Side-chain replacements in a minibinder against a Portibacter protein

The target was a carboxypeptidase regulatory-like domain-containing protein from Portibacter, possibly a single domain of it: MSGRVIDFGTGEPIENVRIYVRDGFTGSGPILDNDDIGDNEALTYTDKNGEFDVSIKAENNPVLYPSKSSEYWNYNDGELVQSGEIYTRGEDNENIEIILKGKAYLNFRAESLGEQADSIKWLAYLEYPSLFFRQQSHGKSFNREMTFAYGNSYYTYDFSYKRNGAWTSILDSIYIPLGETRGDTIYY

The starting design was a 68-residue minibinder: SLSMEFEVDDDNLEESYKKNMDQLEEMMKELKEKMKKSPKSIEEQQELFQEKKEILEAMAAVKSFYGV

The site had two main parts. The binder's first strand paired with the target's backbone from Ser130 to Arg134. Its second helix lay across target strands and loops, from Ile86 at one end, past Tyr75, to Phe133 and Trp122 at the other. Every structure and outcome here was computed, and none was measured. Each round was compared with the incumbent, the best design up to that point.

Round 1. Replacing binder Phe6 with Ile and Phe65 with Val was predicted to weaken binding. Phe6, on the strand, had packed against target Leu131 and Phe133. Ile kept only Phe133, and the backbone pairing shortened. On the second helix, Phe65 had rested against target Trp122, Phe133, Gln135 and Arg144, whereas Val hardly reached the surface. Smaller, branched side chains probably could not fill the space of these rings.

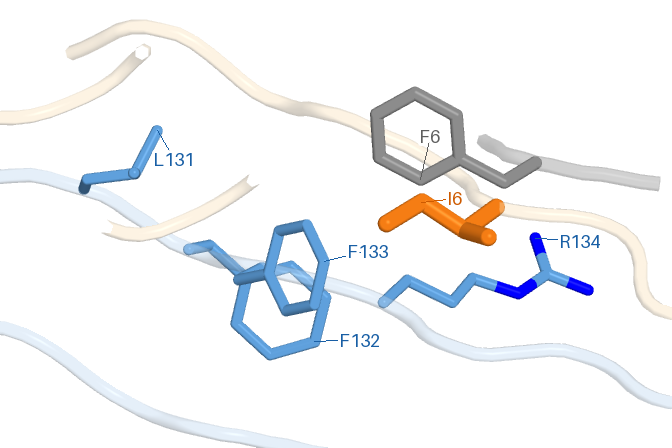
Binder Phe6 to Ile beside target Leu131 and Phe133, with the old side chain gray, the new one orange and target residues blue. Throughout, dashed lines are the polar contacts of just the one model drawn; the discussion ignores those that don't recur across predictions.

Round 2. With binder Leu2 changed to Asn and Ala58 to Tyr, the design scored below the incumbent. Leu2, just before the strand, had packed on target Pro129 and made a backbone hydrogen bond to target Ser130. The polar Asn only grazed them. Tyr58 added target Pro129 to Ala's contact with target Leu131, but nearby helix residues lost packing, suggesting that the ring crowded them.

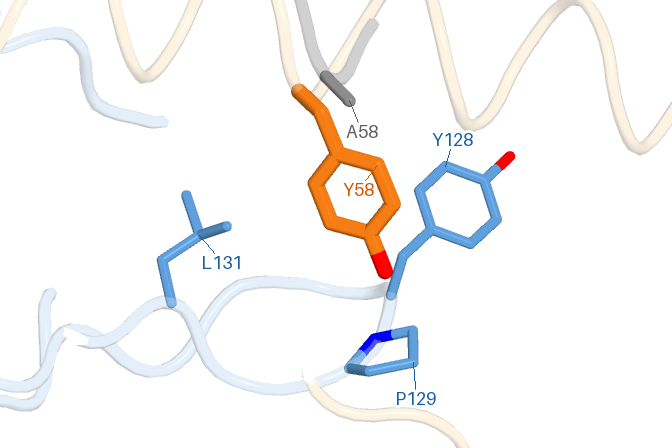
Binder Ala58 to Tyr, with target Tyr128, Pro129 and Leu131.

Round 3. Binder Glu5 to Pro, together with Gln46 to Glu, underperformed severely in silico. Glu5 had packed on target Phe132 and formed a salt bridge with target Arg134, while Gln46 had hydrogen-bonded to the backbone of target Ile86. No reliable complex emerged, so the new contacts were unknown. Proline fits poorly within a strand, and a charged Glu cannot donate a hydrogen bond as Gln can, so either could have contributed.

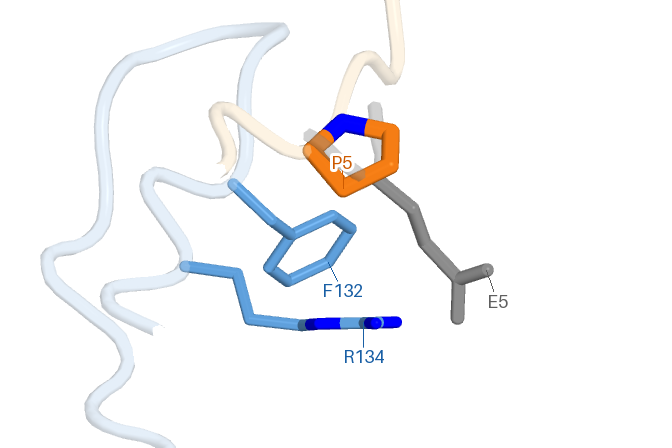
Binder Glu5 to Pro, with target Phe132 and Arg134.

Round 4. Changing binder Phe6 to Gln and Gln45 to Pro was predicted to be highly deleterious. The binder could not be placed with confidence. Gln put a polar group where Phe6 had covered hydrophobic target residues. Pro removed a side chain that had hydrogen-bonded to target Asn61 and packed on target Ile31 and Ile86, and it may also have distorted the second helix.

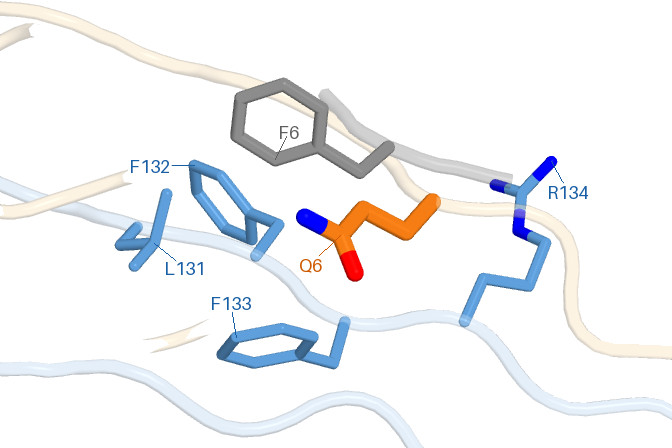
Binder Phe6 to Gln, with the target strand from Leu131 to Arg134.

Round 5. Binder Phe49 to Trp and Lys63 to Glu scored far below the incumbent. Phe49 had sat among target Phe25, Ile31, Val63, Gly84 and Ile86. Trp gained a hydrogen bond to the Gly84 backbone but lost Ile31 and Val63, and neighbouring helix contacts slipped too. Binder position 63 had no lasting target contact in either form, so the likelier cause was a ring too large for its pocket.

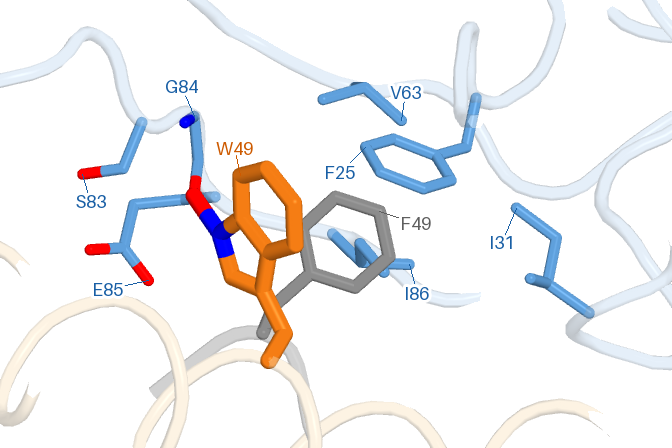
Binder Phe49 to Trp among target Phe25, Ile31, Val63, Gly84 and Ile86.

Round 6. Binder Asp11 became Glu and Glu57 became Asp, and the pair underperformed in silico. In the loop, Asp11 had only brushed target His138, and Glu found no steady partner. On the second helix, Asp57 still touched target Pro129 but lost Glu's packing on target Tyr75 and its salt bridge with target Lys101. The charge was unchanged, so reach probably mattered.

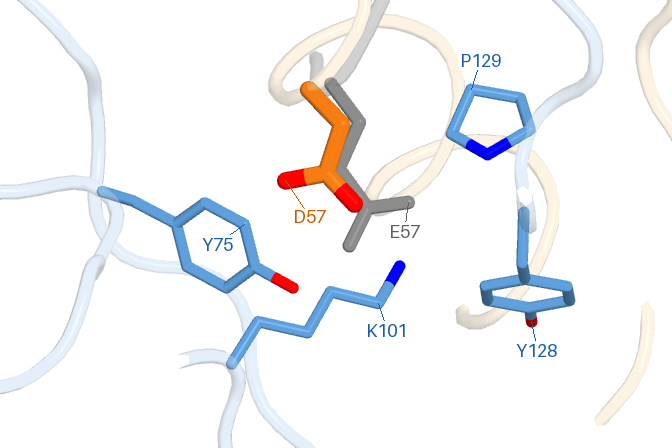
Binder Glu57 to Asp, with target Tyr75, Lys101 and Pro129.

Round 7. Replacing binder Ile42 with Lys and Ala60 with Leu was predicted to weaken binding greatly. Ile42, early in the second helix, had packed against target Asn61, Ile86, Tyr87 and Thr88. Lys kept only Thr88 and formed a salt bridge with target Glu91, while binder Gln46 lost its hold on target Ile86. Leu60 traded Ala's contact with target Tyr75 for Trp73 and Phe148. The new charge pair apparently could not make up for the lost packing.

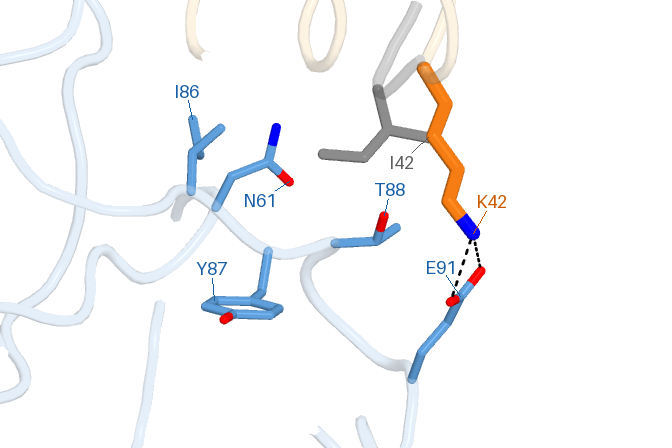
Binder Ile42 to Lys, with target Asn61, Ile86, Tyr87, Thr88 and Glu91.

Round 8. Binder Glu7 to Trp with Lys36 to Val was predicted to be roughly neutral, and the incumbent stayed. Trp7 lay against target Arg134, as Glu had. On the first helix, Val36 packed on target Leu32, where Lys had just skimmed target Pro30. Extra hydrophobic surface at these positions brought no evident net gain.

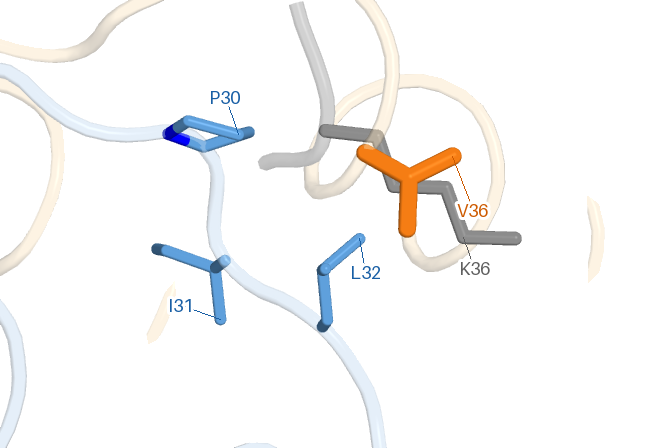
Binder Lys36 to Val, with target Pro30, Ile31 and Leu32.

Round 9. With binder Lys53 changed to Glu and Ala61 to Arg, the design fell far below the incumbent's score. Position 53 touched target Ser83 with either charge. Ala61 had fitted against target Phe133, but Arg packed on target Leu131 instead, and contacts were lost at distant parts of the interface. A long, charged side chain probably suited this close, hydrophobic spot poorly, though the charge reversal at 53 may have contributed.

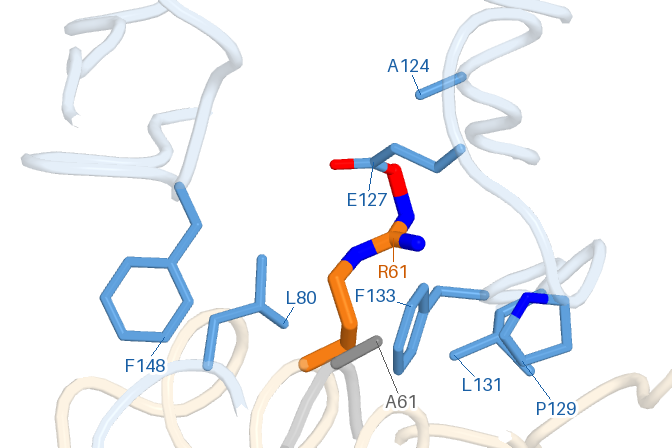
Binder Ala61 to Arg, with target Leu131, Phe133 and Phe148.

Round 10. Binder Lys52 to Ser and Ala60 to Phe outperformed the incumbent in silico, and both were carried forward. Ser52 gave up Lys's salt bridge with target Asp33 and packed on target Pro30. Ala60 had touched only target Tyr75, whereas Phe also reached target Trp73 and Phe148. Filling this aromatic patch was a plausible source of the gain, but neither replacement was tried alone.

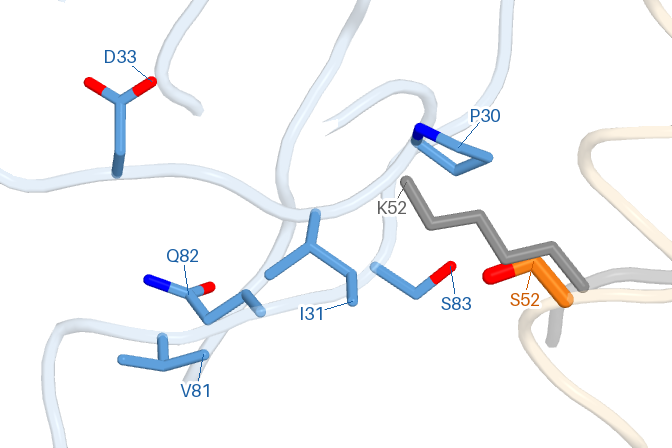
Binder Lys52 to Ser, with target Pro30, Ile31 and Asp33.

Round 11. Changing binder Glu5 to Thr and Tyr66 to Phe was predicted to strengthen binding, and this design became the incumbent. Thr5 kept the packing on target Phe132 and lay against target Arg134 in place of Glu's salt bridge. Threonine favors strands, which may have steadied the pairing. Tyr66, late in the second helix, had scarcely touched target Arg144, and Phe made no lasting contact. The contacts alone did not explain the gain.

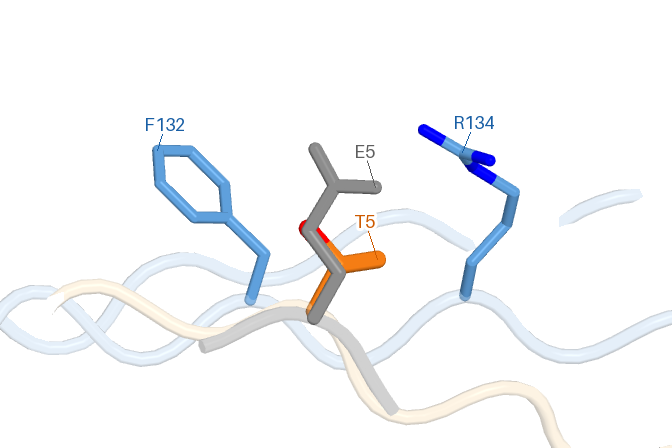
Binder Glu5 to Thr, with target Phe132 and Arg134.

Round 12. Binder Ile42 to Thr and Lys53 to Ser were together predicted to be strongly deleterious. Thr42 hydrogen-bonded to target Asn61 and kept target Thr88, but lost target Ile86 and Tyr87. Ser53 gained a hydrogen bond to target Ser83, which Lys had by then only grazed. As in round 7, new polar contacts seemed a poor exchange for the hydrophobic packing of Ile42.

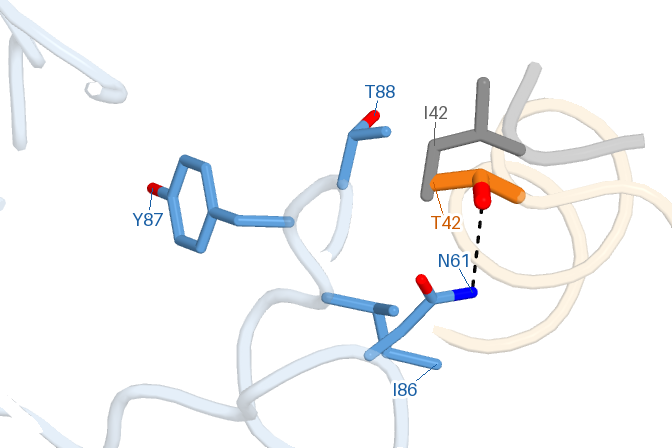
Binder Ile42 to Thr, with target Asn61, Ile86, Tyr87 and Thr88.

Round 13. Binder Glu7 to Trp, this time with Glu54 to Val, scored below the incumbent. Trp still packed on target Arg134, but Glu7 now had a salt bridge there to lose, which it had lacked in round 8. That could explain the different outcomes. Alternatively, although Val54 kept Glu's contact with target Pro129, its branched side chain may have suited the helix less well.

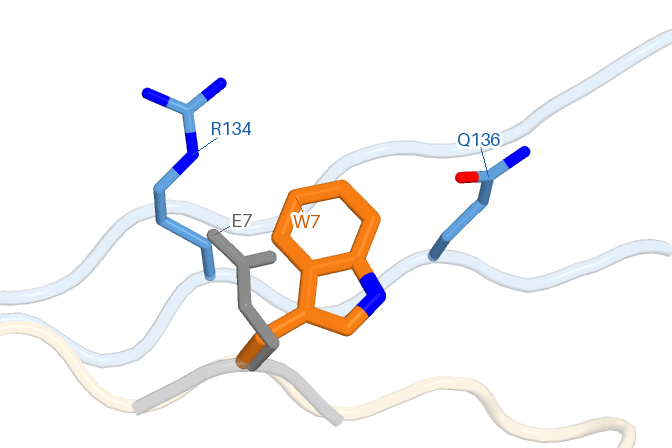
Binder Glu7 to Trp, with target Arg134 and Gln136.

Round 14. Replacing binder Met4 with Lys and Phe60 with Leu was predicted to weaken binding. Position 4 kept its backbone hydrogen bonds to target Ser130 and Phe132. Leu60 held target Trp73 and Phe148 but missed target Tyr75, just as in round 7. Phe seemed better able to span the patch, although a cost from Lys4 could not be excluded.

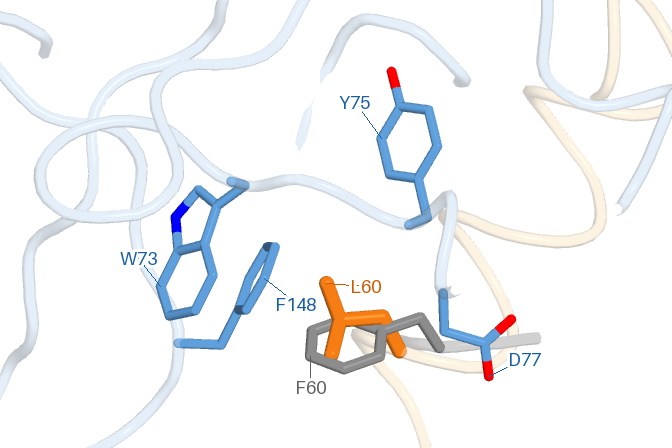
Binder Phe60 to Leu, with target Trp73, Tyr75 and Phe148.

Round 15. Binder Ser1 to Asp with Phe65 to Arg underperformed by a wide margin in silico. Asp1 gained packing and a hydrogen bond with target Tyr128, where Ser had made no steady contact. Arg65 kept target Phe133 and hydrogen-bonded to target Gln135, but lost target Trp122 and brought its positive charge close to target Arg144. Lost aromatic packing, shared with Val in round 1, was probably compounded by repulsion.

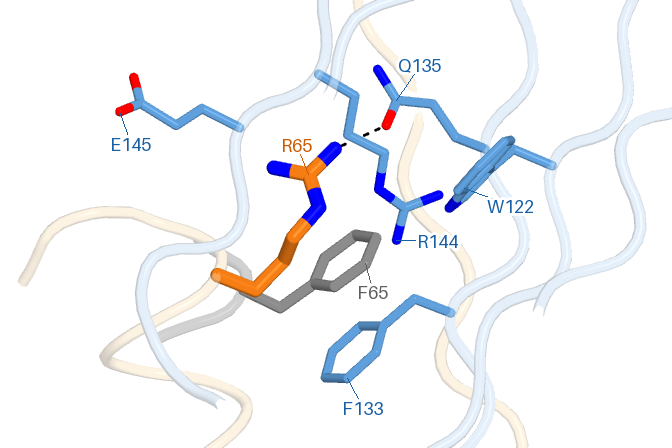
Binder Phe65 to Arg, with target Trp122, Phe133, Gln135 and Arg144.

The best design overall came from round 11 and carried Thr5, Ser52, Phe60 and Phe66. It scored far above the starting design, with a confidently predicted interface.

Its sequence was: SLSMTFEVDDDNLEESYKKNMDQLEEMMKELKEKMKKSPKSIEEQQELFQESKEILEAMFAVKSFFGV

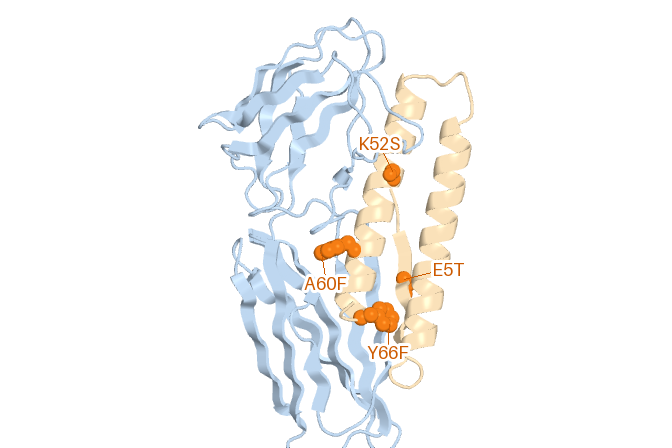
The final complex, with the target pale blue, the binder pale orange and side chains that differ from the start as orange spheres.

Because replacements came in pairs, the lessons for single positions remained inferences. The predictions favored a binder strand paired along the target's backbone from Ser130 onward, with Leu2 against target Pro129, a strand-forming residue such as Thr at 5, and Phe6 over target Leu131 and Phe133.

On the binder's second helix, they favored hydrophobic side chains sized to their sites: Ile42 against target Ile86 and Tyr87, Phe49 between target Phe25 and Val63, Phe60 across target Trp73, Tyr75 and Phe148, and Phe65 against target Trp122 and Phe133. Binder positions 58 and 61 seemed best kept small, and 57 seemed to need Glu's length to reach target Lys101. The predictions argued against proline in the strand or helix, an oversized ring at 49, a positive charge at 65 beside target Arg144, and giving up close hydrophobic packing for a hydrogen bond or salt bridge.